How can a small helical protein cover exposed hydrophobic side chains while also satisfying the charges around them and the backbone of a neighbouring strand? That is the problem posed by this site on YoeB, a putative mRNA interferase from Bacteroidota. Nothing here is measured: structures and effects on binding are all computed.

Target sequence: MSFSVNYTEKFVEDLKKHKKSGQKQLLSKVERFVTECLENPRIGTGKPEQLKHRKVETWSREINKQHRLVYEIESDDILFLSAWGHYDDK

Starting minibinder, 87 residues: SEEDEREVLLLLLRVMIKAAARMTKKQIEEYAERLAKESEETGNKITKFSAGFLKEFAKNVDDLKNPKERVAFAKEFIKEYLKAKRQ

Co-folded model of the target and the binder:
């Protein structure tokens, strides 16, 4: 019914990098995306897109042209993986 | 920096408070227990802190009538917890 959330150490470090860069807008956008995920992790702003070739259902949202939010969904749990850079599946 | 760490922690806790505000006491306790187990396996300090926060939050949730009161309690708890963790 409601989603629980957890955060990887990489995700936390990525947020610290955004704070250190002085770009407060990016942190606010991440908070908006994560908050939207509590209602429905598959719908919201930032052009939610399901990533291919993942063992766990994985989604991304665009923070800006350089950075994406990436997270996994498993039952009613959401695990936020990263918020820095682009996803690279090569 | 310590201030950057605090700001990120507050962001993460605001989200967890919103999630927990819609849960029963038992659900919050189960959520905290899962995070505690994960922190032991991974060593993730944010997960460990979050588990402790949720355990304390669960002890008080029945006395807090609505989400607004729960948010206010959580903010005060975070301040006291960070103060206690200072070395």
């Amino acid at each position: 019914m409601s989603f629980s959330v957890n955060y990887t150490e990489k995700f936390v470090e990525d947020l610290k990098k955004h704070k250190k860069s002085g770009q407060k807008q990016l942190l606010s956008k991440v908070e908006r995306f994560v908050t939207e995920c509590l209602e429905n992790p598959r719908i919201g702003t930032g052009k939610p897109e399901q990533l291919k070739h993942r063992k766990v259902e994985t989604w991304s949202r665009e923070i800006n042209k350089q950075h994406r939010l990436v997270y996994e969904i498993e039952s009613d749990d959401i695990l936020f993986l990263s918020a820095w850079g682009h996803y690279d599946d090569k | 920096s310590e201030e950057d760490e605090r700001e990120v922690l507050l962001l993460l806790l605001r989200v967890m408070i919103k999630a927990a505000a819609r849960m029963t006491k038992k659900q919050i306790e189960e959520y905290a227990e899962r995070l505690a187990k994960e922190s032991e396996e991974t060593g993730n300090k944010i997960t460990k802190f979050s588990a402790g926060f949720l355990k304390e939050f669960a002890k008080n949730v029945d006395d807090l009538k609505n989400p607004k009161e729960r948010v206010a309690f959580a903010k005060e708890f975070i301040k006291e917890y960070l103060k206690a963790k200072r070395q």

The binder's first helix lays Val8, Leu11, Leu12 and Val15 across target Tyr7, Phe11, Leu15, Leu27 and Val34, flanked by salt bridges. Its second helix meets the target strand at Ser4 to Asn6. Each variant is built on and compared with the working design, the best so far.

Is V15T+M16Q+Y31K+R34K likely to strengthen binding?

Prediction: No, it is probably neutral, and is not kept. Binder Thr15 trades packing against target Leu38 for a hydrogen bond to target Tyr7. The hydrogen bond to target Val5's backbone passes from binder position 31 to Gln16, so gains may offset losses.

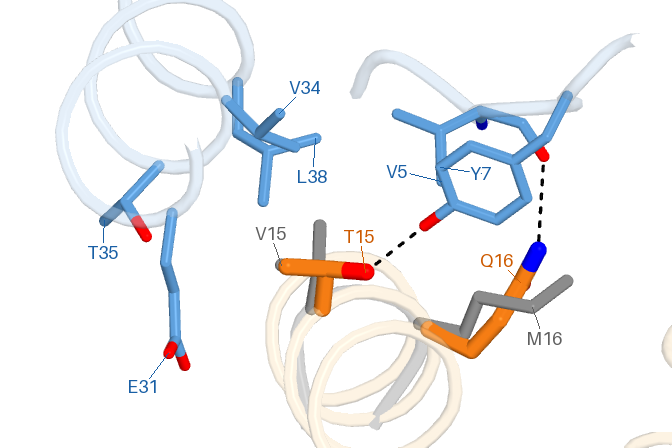
V15T+M16Q near target Val5, Tyr7 and Val34, with old side chains gray, new ones orange and target residues blue. Here and below, any dashes link polar atoms that lie close in one sampled model; the text counts only contacts that most of the models share.

Could E5K+L12F weaken the interaction?

Prediction: Yes, it likely weakens it greatly. Reversing binder Glu5's charge removes its salt bridge to target Lys16. The bulkier binder Phe12 leaves target Phe11 for Val5 and Phe80, and loses the backbone hydrogen bond to target Tyr7.

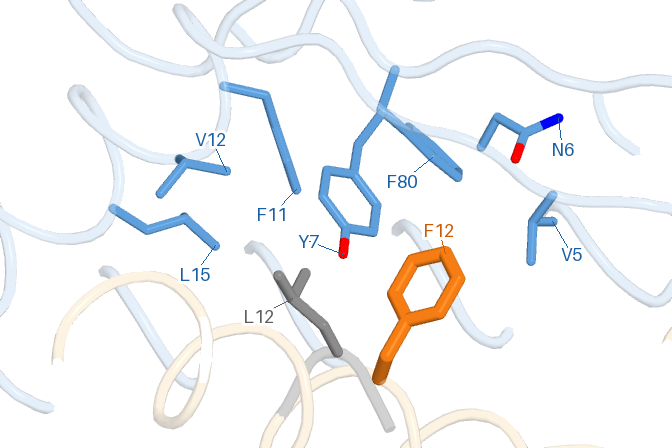
L12F near target Tyr7, Phe11 and Phe80.

Claim: Y31F+I46P binds better than the working design. Agree or disagree?

Prediction: Disagree; it is about equal, and is set aside. Without its hydroxyl, binder residue 31 still touches target Ser4 and Val5 but loses its hydrogen bond. Binder Pro46 adds target Tyr7 and Glu9 to the existing Val12 contact, perhaps compensating.

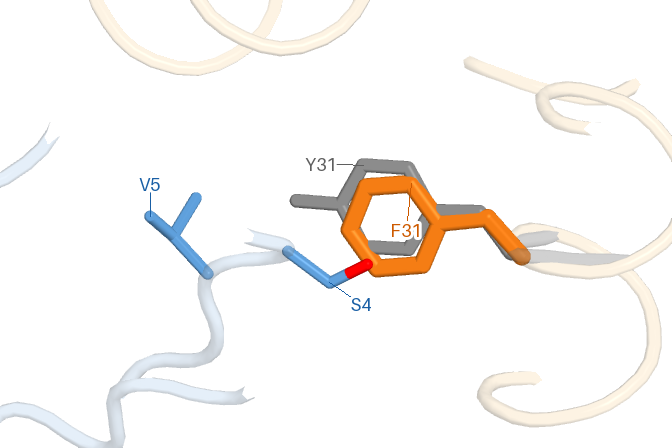
Y31F beside target Ser4 and Val5.

Does binding survive L11S+R14N+L35D+N44M intact?

Prediction: No, it weakens sharply, leaving no reliable pose. Plausibly, serine cannot match binder Leu11's packing against target Leu27 and Glu31, while neutral asparagine forfeits binder Arg14's salt bridge to that glutamate.

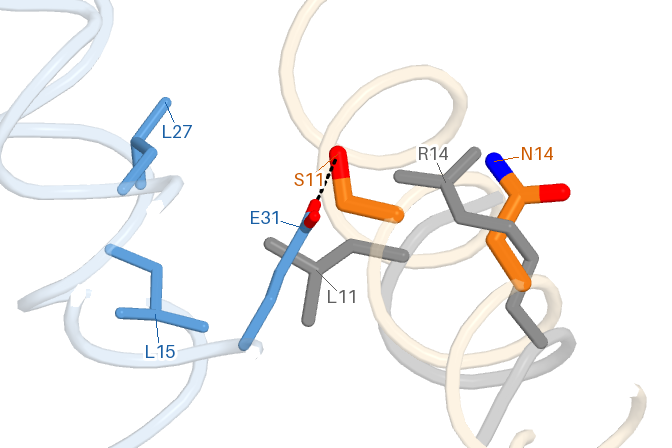
L11S+R14N with target Leu27 and Glu31.

Is L11F+L12R+R14K+K18Y likely to strengthen binding?

Prediction: No, it probably weakens it severely. The binder's placement is uncertain, but its Arg12 would bring charge to where leucine meets target Tyr7 and Phe11, a likely cost.

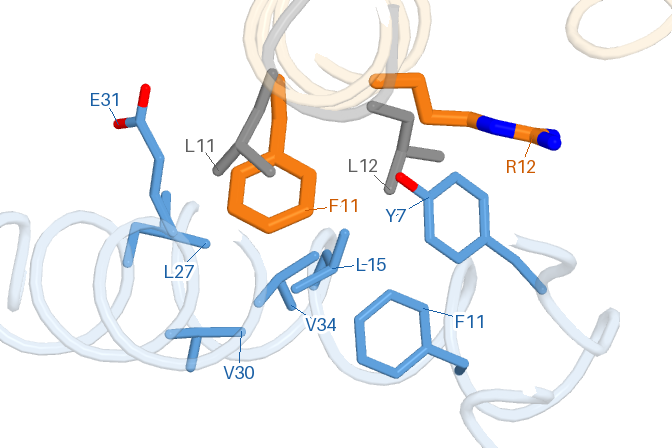
L11F+L12R with target Tyr7, Phe11 and Leu27.

Could V8R+M16R+R22K+Y31R weaken the interaction?

Prediction: Yes, probably by a lot, and no dependable complex emerges. Arginines replace uncharged packing residues, and the one replacing binder Val8, which rests against target Leu15 and Lys16, may be repelled by that lysine.

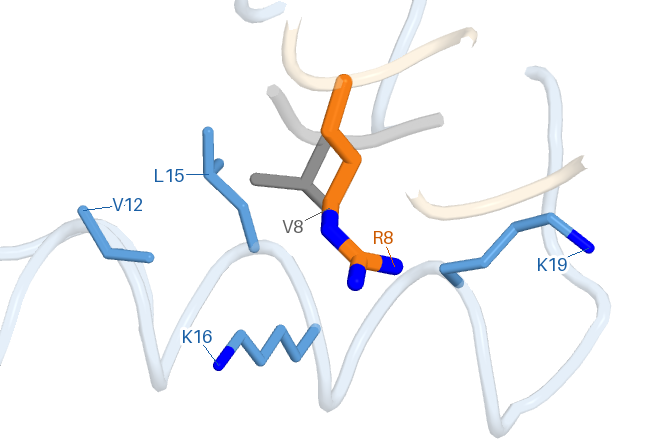
V8R laid onto the earlier pose, near target Leu15 and Lys16.

Claim: V8E+Y31M+E38N makes a better binder. Agree or disagree?

Prediction: Disagree; it should bind far worse, with no settled orientation. Negative charge at binder position 8 also accompanies a large loss, suggesting that covering target Leu15 matters more than pairing with nearby lysines. The other replacements may contribute.

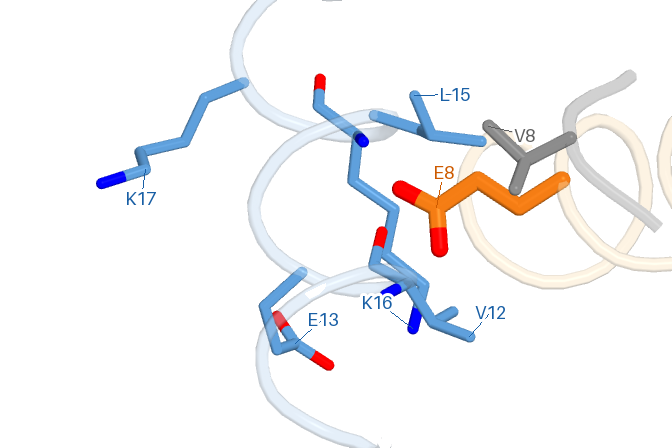
V8E laid onto the earlier pose, near target Leu15 and Lys16.

Does binding survive D4N+E5Q+L12V intact?

Prediction: No, it weakens. Binder Asn4 still meets target Lys19, but binder Gln5 loses the salt bridge to target Lys16. The shorter binder Val12 loses both target Phe11 and the backbone hydrogen bond to target Tyr7.

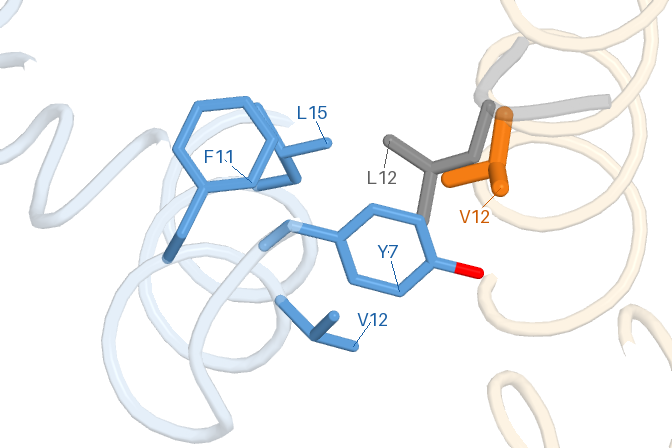
L12V near target Tyr7 and Phe11.

Is L11K+M23Q+R34Q likely to strengthen binding?

Prediction: No, it probably weakens it greatly. Binder Lys11 pairs with target Glu31 but gives up leucine's packing, while binder Gln34 loses arginine's links to target Ser4 and Asp77. The new salt bridge apparently cannot repay these losses.

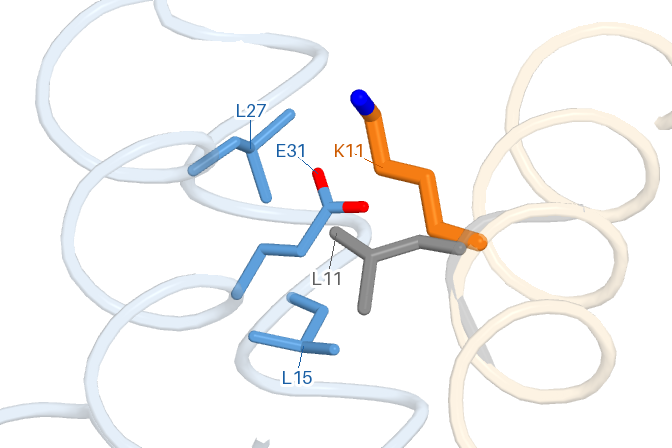
L11K near target Leu27 and Glu31.

Could S39G+E41R weaken the interaction?

Prediction: Unlikely; it should strengthen it, and this becomes the working design. Neither position, both in the binder's second helix, steadily touches the target before or after, so contacts do not explain the gain.

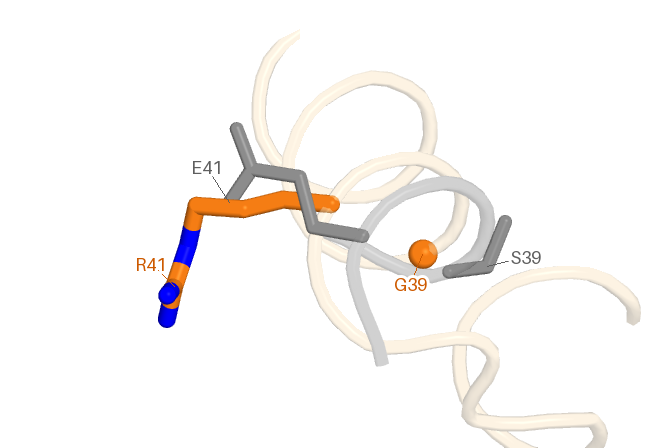
S39G+E41R, with no target residue close enough to draw.

Claim: E7Y+V8D+L11K+T47H binds better than the working design. Agree or disagree?

Prediction: Disagree; it should bind far worse, and cannot be placed reliably. Binder Glu7's salt bridge to target Lys19 becomes impossible, and charging binder positions 8 and 11 probably spoils the hydrophobic face.

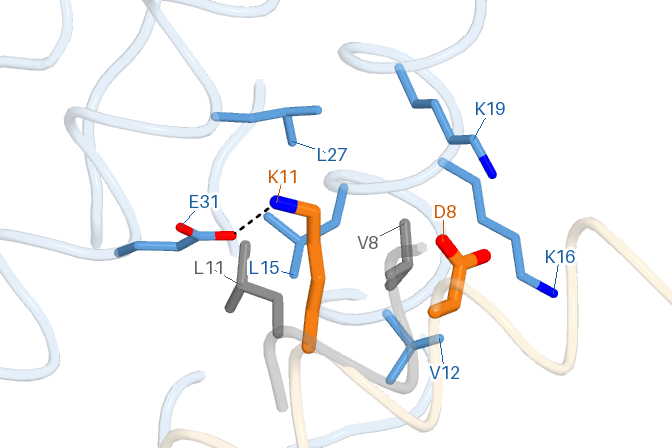
V8D+L11K with target Leu15, Lys16 and Leu27.

Does binding survive Y31W+N44D+A51G+F77L intact?

Prediction: No, it weakens greatly. Binder Trp31 preserves the hydrogen bond to target Val5, but binder Asp44 loses asparagine's bond to target Tyr7's backbone, and binder Leu12 slips from target Phe11. Binder positions 51 and 77 lack steady target contacts and might act through the fold.

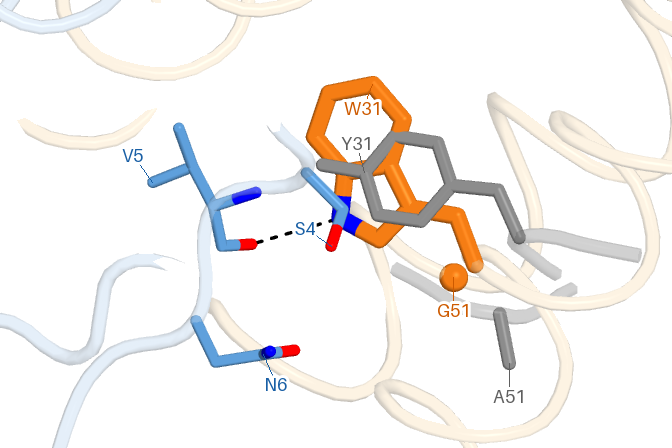
Y31W+A51G with target Ser4, Val5 and Asn6.

Is R14Y+V15P+L35K likely to strengthen binding?

Prediction: No, it is probably neutral, and is not adopted. Binder Tyr14 exchanges a salt bridge for packing against target Glu31, and binder Pro15 still meets target Val34. Binder Lys35's new hydrogen bonds along the target strand may balance lost hydrophobic contacts on the binder's first helix.

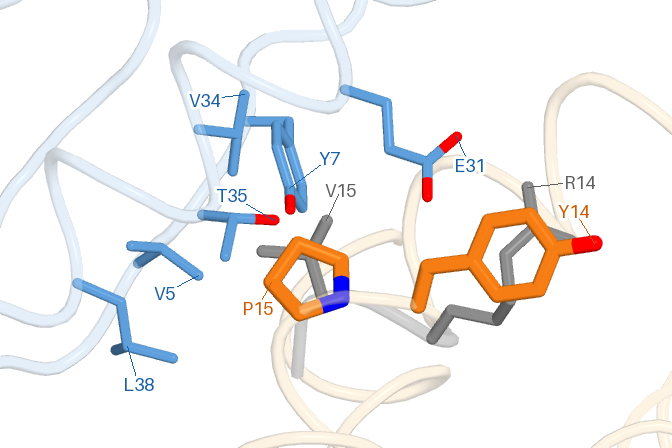
R14Y+V15P near target Glu31 and Val34.

Could V15A+A19E+Y31W+E38S weaken the interaction?

Prediction: Yes, it likely weakens it severely. Binder Glu19 approaches the like charge of target Glu39, binder Trp31 bonds to the target backbone at Phe3 instead of Val5, and binder Asn44 releases target Tyr7. No single cause is isolated.

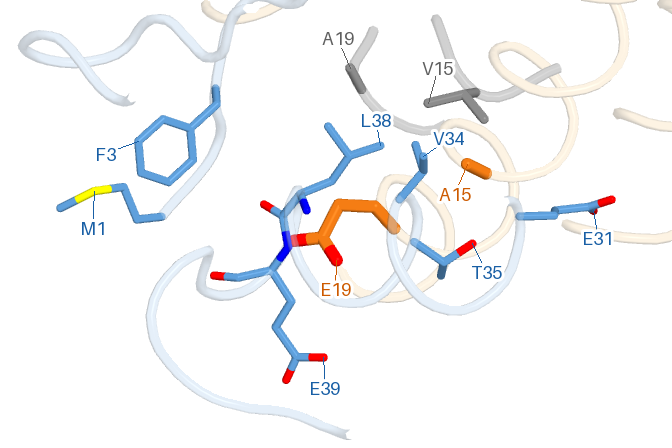
V15A+A19E near target Val34, Leu38 and Glu39.

Claim: V15P+M16L+A19E+E38S makes a better binder. Agree or disagree?

Prediction: Agree, it should bind better, and it becomes the working design. In a shifted pose, binder Pro15 spreads from target Val34 to Glu31 and Thr35, and binder Leu16 meets target Leu38 instead of Tyr7. Binder Glu19 and Ser38 hydrogen-bond to target Ser2 and Asn6, respectively. Both also occur in the preceding variant, so their value may depend on their company.

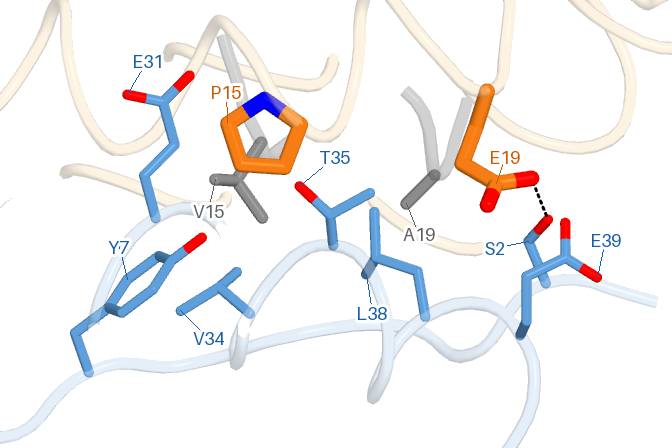
V15P+A19E near target Ser2, Val34 and Glu39.

Does binding survive L13F+N44D+V71D intact?

Prediction: No, it weakens. Binder Asp44 loses the hydrogen bond to target Tyr7 and sits near the like-charged target Glu9, while salt bridges to target Glu31 disappear. Binder Phe13 and Asp71 make no lasting target contact, though the latter might destabilize the fourth helix.

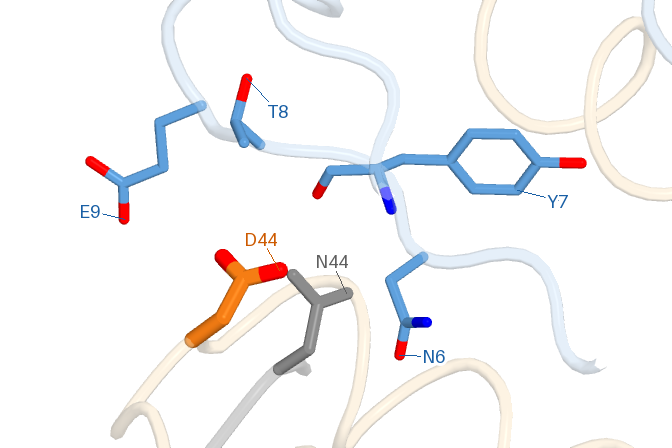
N44D near target Tyr7 and Glu9.

Is L11V+L12G+L16I likely to strengthen binding?

Prediction: No, it probably weakens it greatly. Binder Val11 no longer reaches target Leu27, and binder Gly12 has no side chain to cover target Tyr7, Phe11 and Leu15. The centre of the interface seems underfilled.

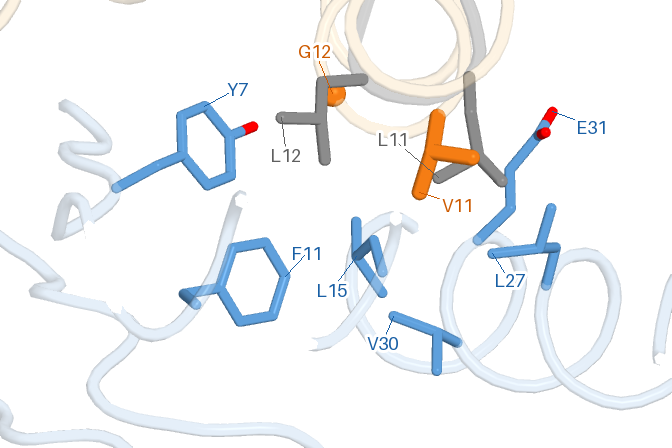
L11V+L12G near target Phe11, Leu15 and Leu27.

Could L13F+Y31W+N44D weaken the interaction?

Prediction: Unlikely; it should strengthen it, and it is carried forward. The pose shifts, and binder Phe13 reaches target Tyr7, where leucine had no steady contact. Binder residue 31 moves from target Ser2 and Phe3 to Ser4 and Val5. Binder Asp44 hydrogen-bonds to target Glu9's backbone despite their like charges. The weaker L13F+N44D+V71D shares two of these replacements, so adding Trp31, retaining Val71, or both may make the difference.

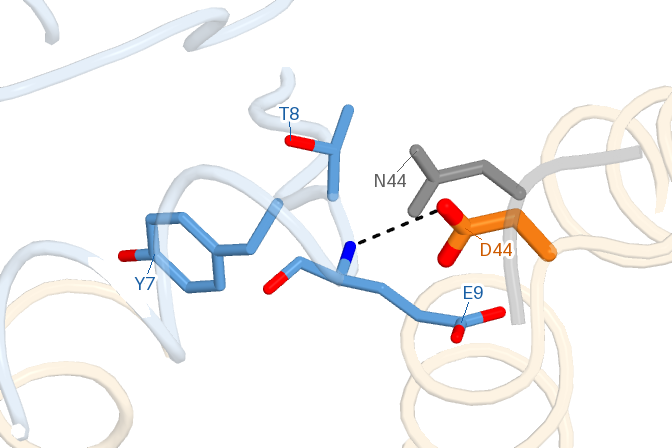
N44D near target Thr8 and Glu9, with the old binder laid onto the new pose.

Claim: K45P+S50A+A51G+D63K binds better than the working design. Agree or disagree?

Prediction: Disagree; it should bind worse. Proline, which lacks an amide hydrogen, loses binder Lys45's backbone hydrogen bond and packing with target Glu9. Binder Phe13 also leaves target Tyr7, and binder Gly51 may loosen the third helix.

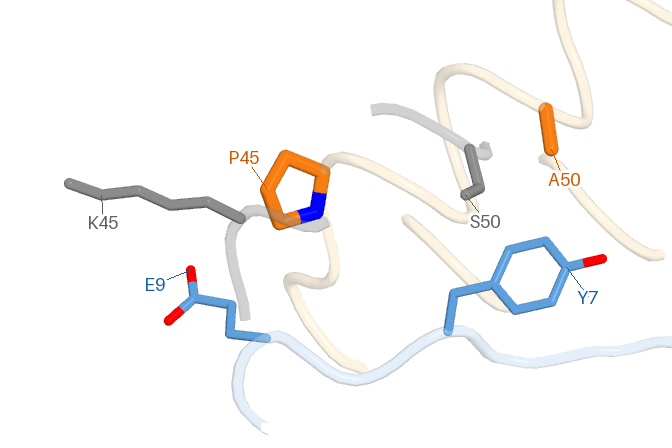
K45P+S50A with target Tyr7 and Glu9.

The best design combines S39G+E41R, V15P+M16L+A19E+E38S and L13F+Y31W+N44D. It has a confidently modelled interface and is predicted to bind far better than the start.

Final sequence: SEEDEREVLLLLFRPLIKEAARMTKKQIEEWAERLAKSGERTGDKITKFSAGFLKEFAKNVDDLKNPKERVAFAKEFIKEYLKAKRQ

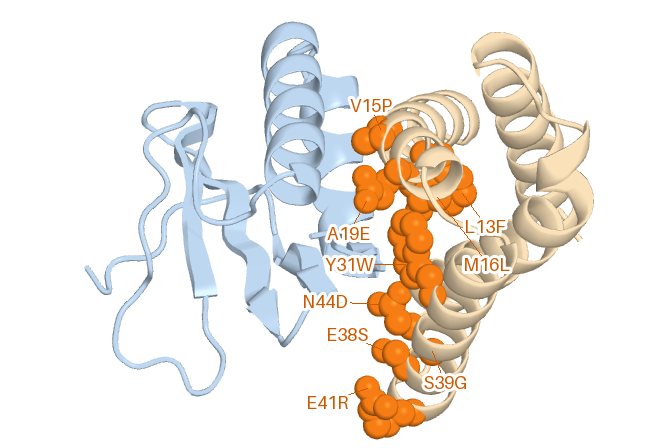
The final complex, with the target pale blue, the binder pale orange and side chains that differ from the start as orange spheres.

The predictions favor an aliphatic centre: binder Val8, Leu11 and Leu12 covering target Tyr7, Phe11, Val12, Leu15 and Leu27, extended by aromatic Phe13 and compact Pro15 on the binder. Around it they favor complementary charges, with binder acids at 4, 5 and 7 facing target Lys16 and Lys19, and binder arginines at 14, 22 and 34 facing target Glu31, Glu39 and Asp77. Along the target backbone from Val5 to Glu9, they favor hydrogen-bond partners, here binder Trp31, Asp44, Lys45 and Thr47, although Trp31 and Asp44 also appear in variants predicted to be weaker.

Because replacements always come in groups, individual roles remain inferences. The patterns to avoid are charge at binder positions 8, 11 or 12, smaller or bulkier substitutes for the two central leucines and, more tentatively, proline at 45 or glycine at 51.